# Mutating a minibinder against the minor tail protein

The target is the minor tail protein.

Target sequence: MGDRTNVGVVMRGSNGQEKLGILWVYSHWGLPGITASIAKALDNAKGRWDDDMYGQRIFVQSIMEAGGMEGSSELGGGLSFNFIADNEHKLWVADFYDQTMYLFPEYSGGLDTPEPLVATSFQNFVTKYLK

Starting binder: SEKELRKINSYLALFFQSNILFLIYAEKGNTKESEKMYKKAKKFLEKAKKKAEKNGIDLGEFDKFFQDSIKSAQ

Folding the sequences together gives this model.
């Protein structure tokens, strides 16, 4: 039994324009509220929203911690790149280049993203979902 | 091919995971685990690059990403 959840981050090159792929943080047991966990991860990264390397790292670290994936090894979770193997939820993706959260319907996890269902700024997302 | 691209992306996922853990342990001052994760990140990136080279794919931006991570840990 689980609550297969994925949260994505667009990984970009050193100049910020070229998308390299989407890094997915997978949790077999889910997150304590998907949007609440994302809002906390964004808030943790707030000093680095315009520094996509540091901001992305803090964001990914925060989502991993919310899913119980601390330390050097993980059980019930992991990372994947440009591919989603298992999922039960719509897919939130953070893009630090335009500081926007995108919600996608389920798809295979590559850069061939479908039309987003929601696009909202990091600030509006945090305002709405951070408790 | 699609199968080869999947293998390259799998190595890149392992690179990102190891690289993030490298930075986490470096920030916590855990030098032993930080070094271990750095070596893993380097290994997985080299494996991705070798596979990518065979397929005509340039992973230079991932090298730059890794170098920036190393600088940030100093």
């Amino acid at each position: 039994m689980g609550d297969r959840t994925n949260v994505g981050v667009v990984m970009r090159g050193s100049n910020g324009q070229e998308k390299l792929g989407i890094l997915w943080v997978y949790s077999h047991w889910g997150l304590p509220g998907i949007t609440a966990s994302i809002a906390k991860a964004l808030d943790n990264a707030k000093g680095r929203w315009d520094d996509d390397m540091y901001g992305q790292r803090i964001f990914v670290q925060s989502i991993m911690e919310a899913g119980g994936m601390e330390g050097s090894s993980e059980l019930g979770g992991g990372l994947s790149f440009n591919f989603i193997a298992d999922n039960e939820h719509k897919l939130w993706v953070a893009d630090f280049y335009d500081q926007t959260m995108y919600l996608f319907p389920e798809y295979s996890g590559g850069l061939d993203t479908p039309e987003p269902l929601v696009a909202t700024s990091f600030q509006n997302f945090v305002t709405k979902y951070l408790k | 091919s699609e199968k080869e691209l999947r293998k390259i992306n799998s190595y890149l996922a392992l690179f990102f995971q190891s690289n993030i853990l490298f930075l986490i342990y470096a920030e916590k001052g855990n030098t032993k685990e930080s070094e271990k994760m750095y070596k893993k990140a380097k290994k997985f990136l080299e494996k991705a690059k070798k596979k990518a080279e065979k397929n005509g794919i340039d992973l230079g931006e991932f090298d730059k990403f890794f170098q920036d991570s190393i600088k940030s840990a100093q």

All structures and binding effects described here are computed, and none has been measured.

## 1. F16N/I24T

The prediction for F16N/I24T is a large loss of affinity relative to the starting design, our first incumbent. On binder helix 1, Phe16 rests against target Met11, Leu23 and Phe81, while Ile24 touches target Gln61.

The variant has no reliable bound pose, so its new contacts are unknown. A small polar asparagine is probably a poor match for that hydrophobic patch, but threonine also removes nonpolar bulk, and the two effects cannot be separated.

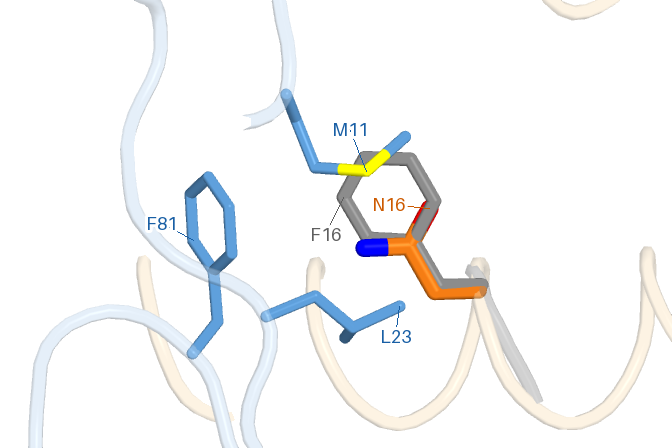
F16N laid onto the earlier design's pose near target Met11, Leu23 and Phe81, with the old side chain gray, the new one orange and target residues blue. The close-ups each come from a single predicted structure, whose polar contacts are dashed; the text counts only contacts that most of the models share.

## 2. F62Q

Set against the incumbent, F62Q is predicted to bind more weakly. Binder Phe62, on helix 3, lies against target Leu20 and Phe81, and the glutamine variant cannot be placed with confidence. The likely cost is trading a flat hydrophobic ring for a flexible amide, which neither of those target side chains can hydrogen-bond with.

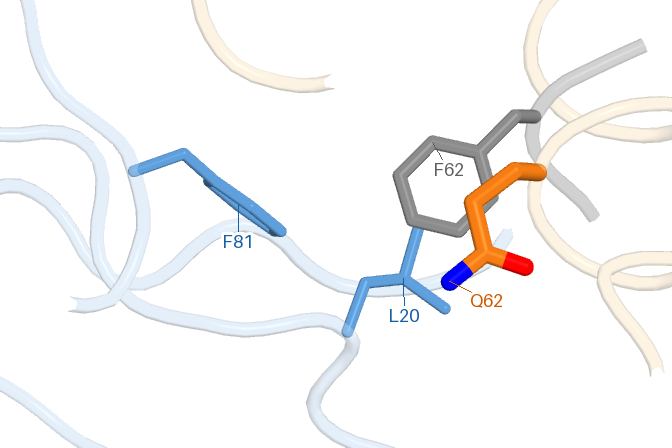
F62Q beside target Leu20 and Phe81.

## 3. R6Y/F16E

Benchmarked against the incumbent, R6Y/F16E ranks far lower for predicted binding. Binder Arg6 normally leans on target Phe83, and Phe16 covers target Met11, Leu23 and Phe81. No trustworthy pose emerges for the variant.

Burying glutamate among nonpolar side chains would strip water from a charge without supplying a partner. That is a plausible cause, although R6Y may contribute too.

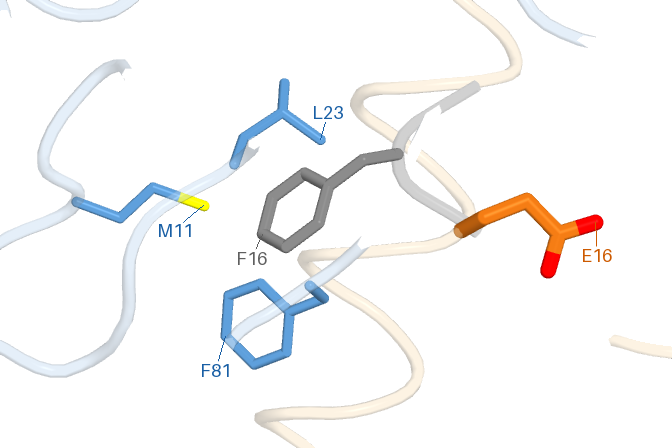
F16E with target Met11, Leu23 and Phe81.

## 4. L23H

L23H is predicted to be affinity-neutral, so the incumbent stays. Binder Leu23, on helix 1, sits against target Arg57, and histidine keeps that contact. Either an aliphatic chain or a ring can lie along an arginine, which may explain the tolerance.

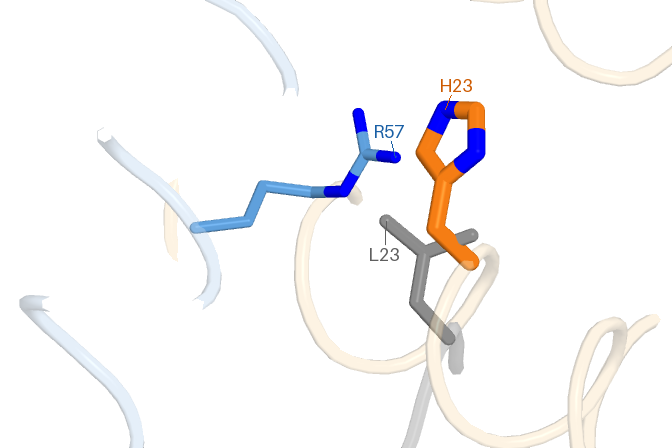
Binder mutation L23H next to target Arg57.

## 5. A13M/F16A

Compared with the incumbent, A13M/F16A has far weaker modelled binding. Binder Ala13 originally meets target Ser80, close to where Phe16 engages target Met11, Leu23 and Phe81. The variant's placement is uncertain.

Alanine at 16 would leave most of the ring's space empty, while methionine at 13 could crowd a close approach to the target strand. Either or both could be responsible.

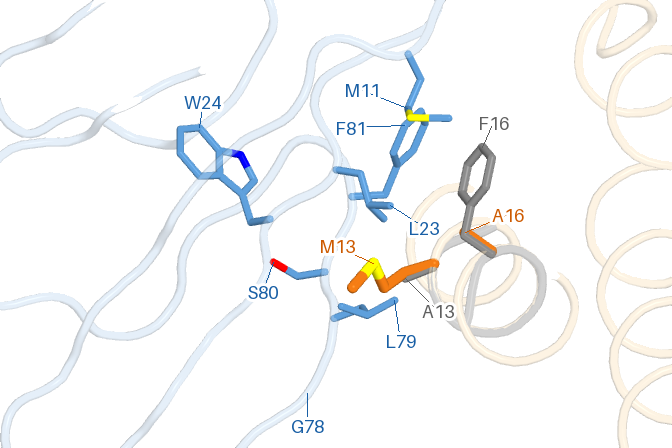
A13M/F16A laid onto the earlier design's pose, with target residues including Met11, Leu23, Ser80 and Phe81.

## 6. D68W

D68W ranks below the incumbent for predicted binding. Binder Asp68, on helix 3, touches target Met53. Tryptophan often pairs well with methionine, yet this variant has no dependable pose. Perhaps the indole is too bulky here: a hydrophobic neighbor does not guarantee room for a large ring.

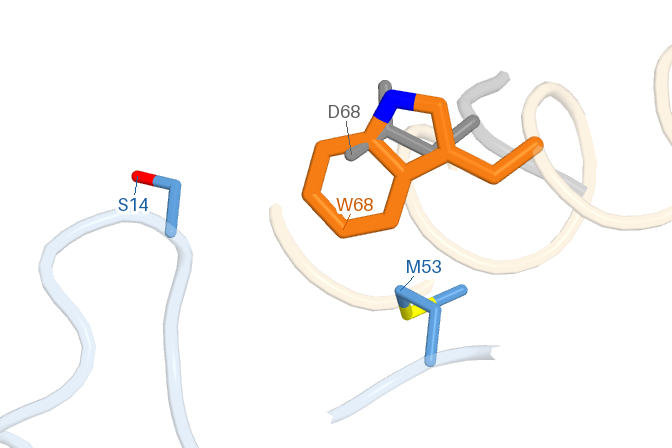
D68W near target Ser14 and Met53.

## 7. A13L/L23A

The computed verdict on A13L/L23A is reduced affinity. In the incumbent, binder Ala13 contacts target Ser80 and binder Leu23 contacts target Arg57. Where the replacements sit is unresolved.

Leucine could crowd position 13, as suspected for methionine, and alanine at 23 offers the arginine less surface. Neither mutation is tested alone, so the blame stays undivided.

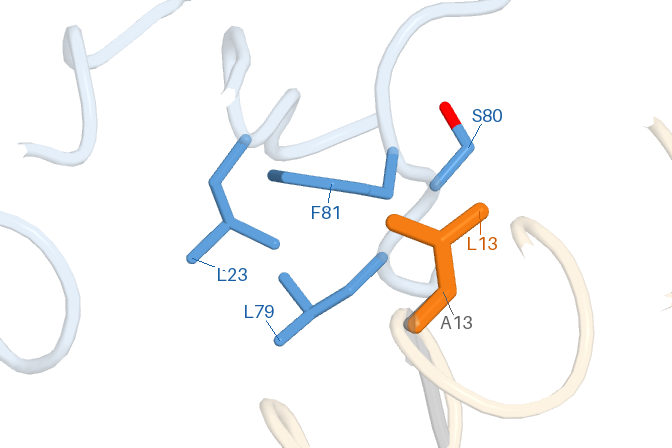
A13L laid onto the earlier design's pose beside target Leu23, Leu79, Ser80 and Phe81.

## 8. S72Q

Set against the incumbent, S72Q is about equal in predicted binding and is not adopted here. Binder Ser72, on helix 3, touches target Tyr54 and hydrogen-bonds to it through both side chain and backbone. Glutamine still touches Tyr54 but hydrogen-bonds to target Arg57 instead. This looks like an even exchange of polar interactions.

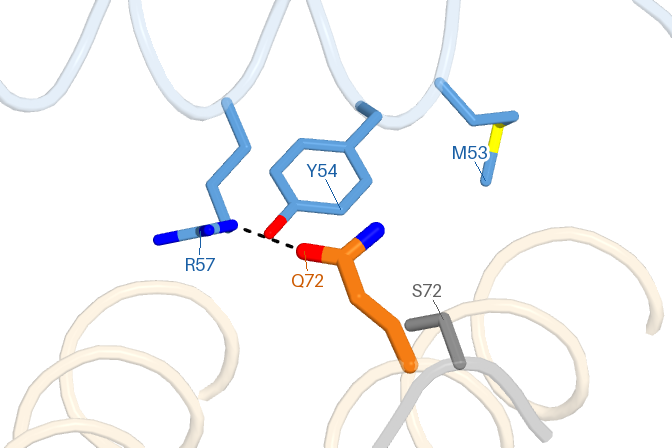
Binder mutation S72Q with target Met53, Tyr54 and Arg57.

## 9. E33K

Benchmarked against the incumbent, E33K ranks far higher for predicted binding and becomes the new incumbent. Binder position 33 is on helix 2, and neither glutamate nor lysine makes a persistent contact with the target, so the contacts do not explain the gain.

Reversing the charge might improve longer-range electrostatics or help the binder hold its shape, but both ideas are conjecture.

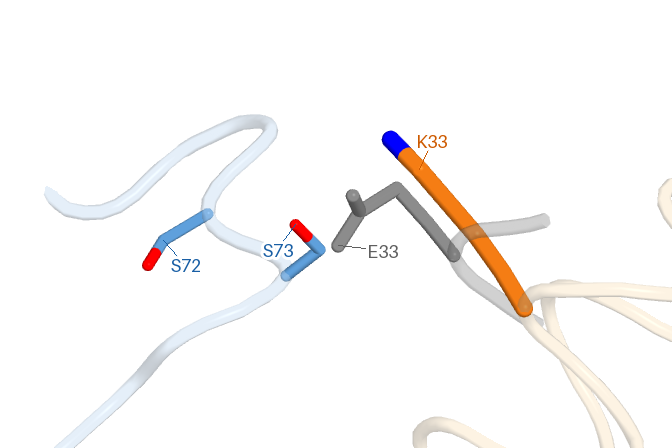
E33K shown with target Ser72 and Ser73.

## 10. F16L/F65S

On the E33K background, F16L/F65S is predicted to cut affinity sharply. Binder Phe16 covers target Met11, Leu23 and Phe81, while Phe65 on helix 3 meets target Met11 and Leu20. The variant yields no convincing complex.

Leucine stays hydrophobic but lacks the ring, and serine gives up nearly all the bulk, so the shared patch probably loses much of its cover. Every variant so far that replaces Phe16 fares much worse, though always with a second mutation present.

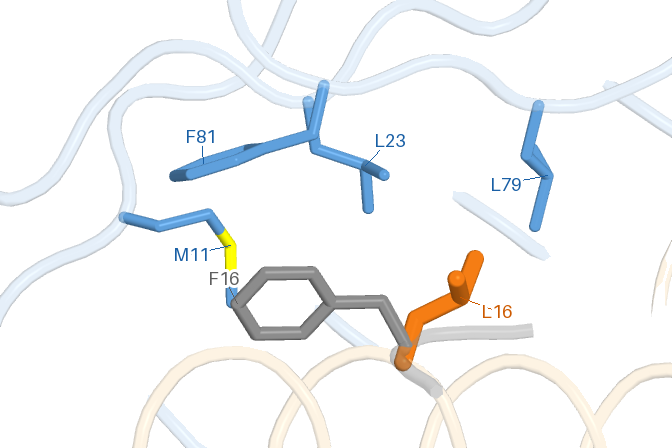
F16L among target Met11, Leu23, Leu79 and Phe81.

## 11. E61K/S72Q

Compared with the incumbent, E61K/S72Q has far stronger predicted binding, and both mutations carry forward alongside E33K. On helix 3, binder Lys61 lies against target Glu18 and Leu20, just as Glu61 does. Binder Ser72 only grazes target Met53 and Tyr54 in this background, whereas Gln72 rests on Tyr54 and hydrogen-bonds to target Arg57.

Lysine plausibly replaces repulsion from Glu18 with attraction, even though no salt bridge appears. The earlier tie for S72Q hints that E61K matters more, but that comparison lacks E33K, so the credit belongs to the pair.

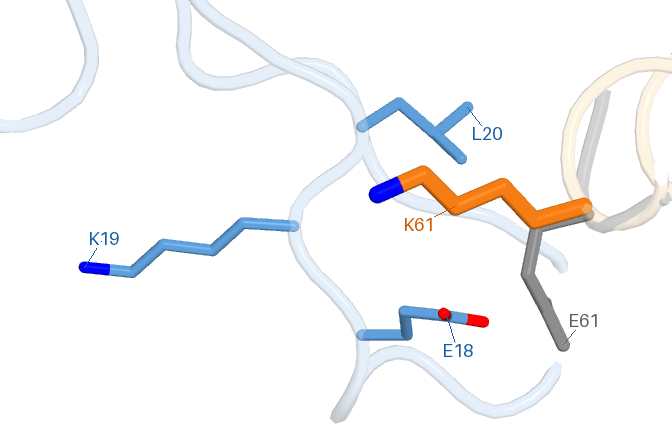
E61K beside target Glu18, Lys19 and Leu20.

## 12. N19D

N19D ranks lower than the new incumbent for modelled binding. Binder Asn19, on helix 1, has no lasting target contact, while aspartate forms a salt bridge with target Arg57.

Meanwhile, binder Glu27 loses its own bridge to Arg57 and its hydrogen bond to target Tyr54, and pairs with target Arg48. Binder Glu27 and Leu23 now lean on Tyr54, and binder Phe65 loses target Met53. Aspartate seems to compete for an arginine that already has a partner, so the new bridge may disrupt more than it adds.

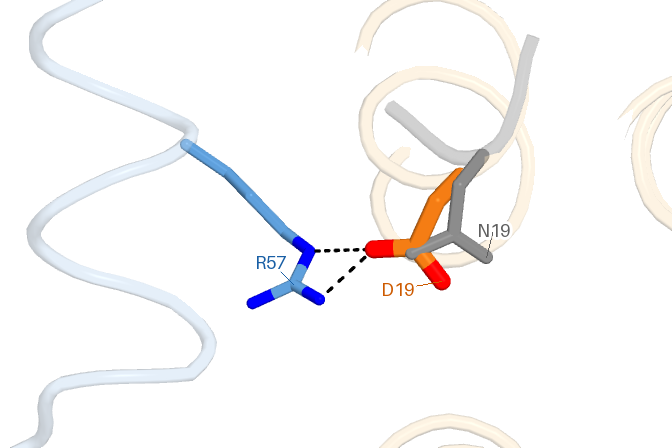
N19D next to target Arg57.

## 13. I20V

The prediction for I20V is a large drop in affinity. Binder Ile20, on helix 1, fits against target Arg57 and Val60. Valine loses Arg57 and only brushes Val60, and the hydrogen bond from binder Glu27 to target Tyr54 also disappears.

Valine is just one carbon smaller, which suggests that isoleucine fills this spot closely and may help support the neighboring polar network.

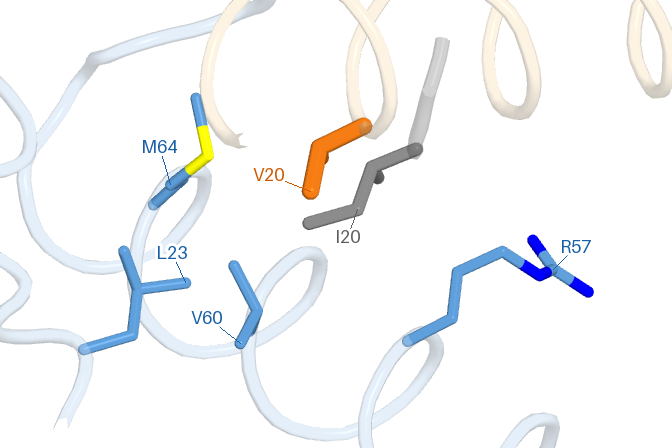
I20V with target Leu23, Arg57, Val60 and Met64.

## 14. L21Y/F65Y

Set against the incumbent, L21Y/F65Y shows much the same predicted binding, and neither mutation is kept. On helix 1, binder Leu21 has no consistent target partner, but tyrosine reaches target Met64 and Gly71. Binder Tyr65 keeps the phenylalanine's contacts with target Arg12, Gly13, Leu20 and Met53 while losing Met11.

A gain may offset a loss, or both mutations may matter little. In this pairing, at least, position 65 accepts another aromatic ring.

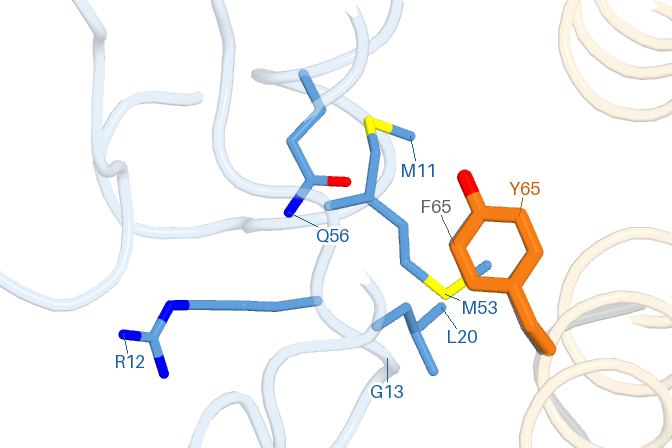
F65Y among target Met11, Arg12, Gly13, Leu20, Met53 and Gln56.

## 15. I20L/D68N

Benchmarked against the incumbent, I20L/D68N ranks far lower for computed binding. Binder Leu20 keeps target Arg57 but loses Val60. Binder Asn68 preserves the aspartate's hydrogen bond to target Ser14 and its contact with Met53. Elsewhere, binder Glu27 loses its hydrogen bond to target Tyr54, and binder Phe65 loses target Arg12.

The resemblance to I20V points toward side-chain shape at position 20, since leucine has the same size as isoleucine but branches differently. Removing the charge at 68 could also matter.

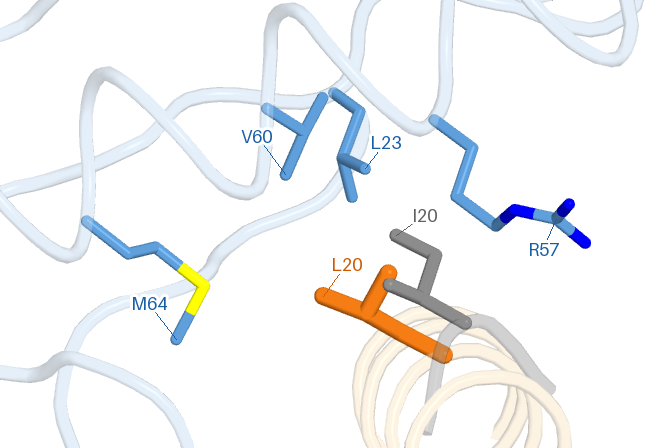
I20L with target Leu23, Arg57, Val60 and Met64.

## 16. N9G

N9G is predicted to reduce affinity. Binder Asn9, on helix 1, lies against target Phe81. Glycine makes only glancing contact with target Phe81 and Phe83, although binder Ala13 picks up target Leu79. Deleting the side chain probably costs useful packing, and glycine's flexibility may also weaken the helix.

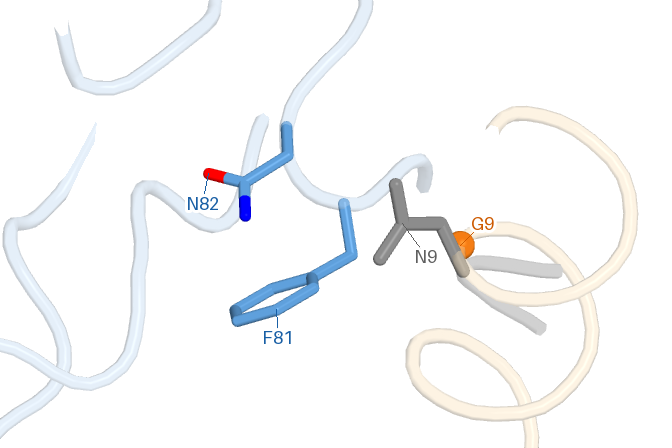
N9G near target Phe81 and Asn82.

## 17. Q17H

Compared with the incumbent, Q17H is essentially indistinguishable in predicted binding and is not retained. Binder Gln17, on helix 1, touches target Gly76 and Leu79. Histidine keeps both, adds target Met64 and Leu75, and hydrogen-bonds to the Gly76 backbone.

The added contacts bring no evident benefit, possibly because burying a polar ring costs about as much as they return.

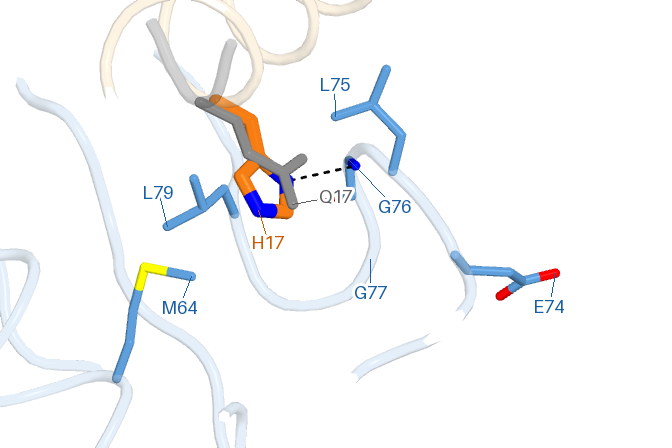
Q17H beside target residues including Met64, Leu75, Gly76 and Leu79.

## 18. N9H

N9H ranks about level with the incumbent for predicted binding, so asparagine stays. Histidine at binder position 9 preserves the contact with target Phe81 and adds target Asn82. Taken with N9G, this suggests that having a side chain against Phe81 matters more than its exact identity.

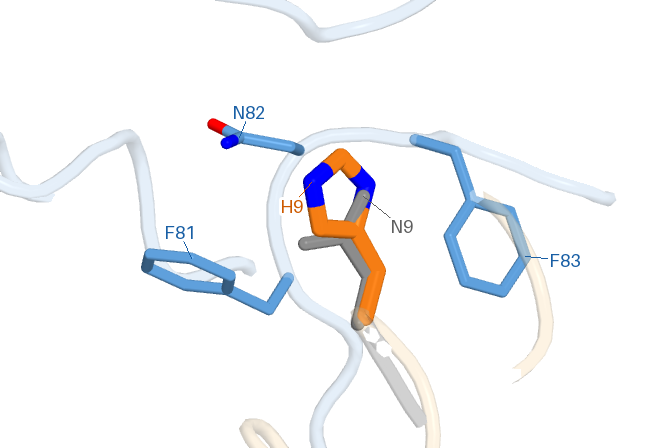
N9H with target Phe81, Asn82 and Phe83.

## The final design

The best design overall is E33K/E61K/S72Q. It is predicted to bind far better than the start, and its interface is modelled with confidence.

Final sequence: SEKELRKINSYLALFFQSNILFLIYAEKGNTKKSEKMYKKAKKFLEKAKKKAEKNGIDLGKFDKFFQDSIKQAQ

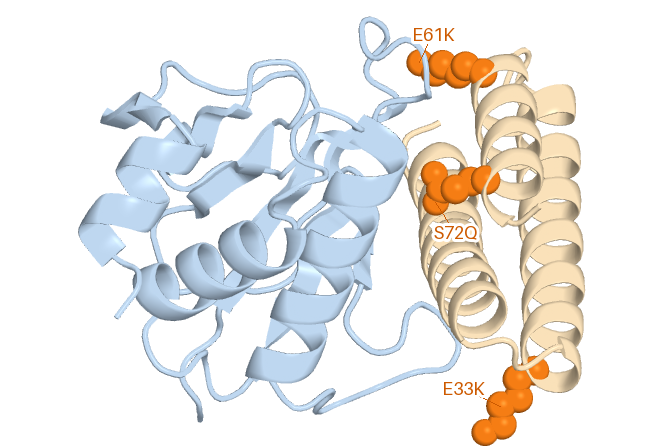
The whole final complex, with the target pale blue, the binder pale orange and side chains that differ from the start as orange spheres.

## What this target wants from a binder

The predictions favor aromatic residues at binder positions 16, 62 and 65, covering the hydrophobic surface formed by target Met11, Leu20, Leu23 and Phe81. Only Phe62 is tested alone, so the case for the other rings rests on paired mutations. At binder position 20, they favor isoleucine, fitted against target Arg57 and Val60.

Around that core, they favor leaving binder Glu27 paired with target Arg57 and Tyr54, and combining binder Lys61 near target Glu18 with binder Gln72 near target Tyr54. Binder Lys33 is strongly favored despite having no steady contact. Positions 9, 17 and 23 each tolerate histidine without a predicted gain.

The predictions argue against small or strongly polar replacements for the core rings, valine at 20, glycine at 9, tryptophan at 68 and a competing aspartate at 19. Leucine at 20 and bulky residues at 13 are also suspect, though seen only in double mutants. Extra contacts alone do not ensure better predicted binding, so check what each new one displaces.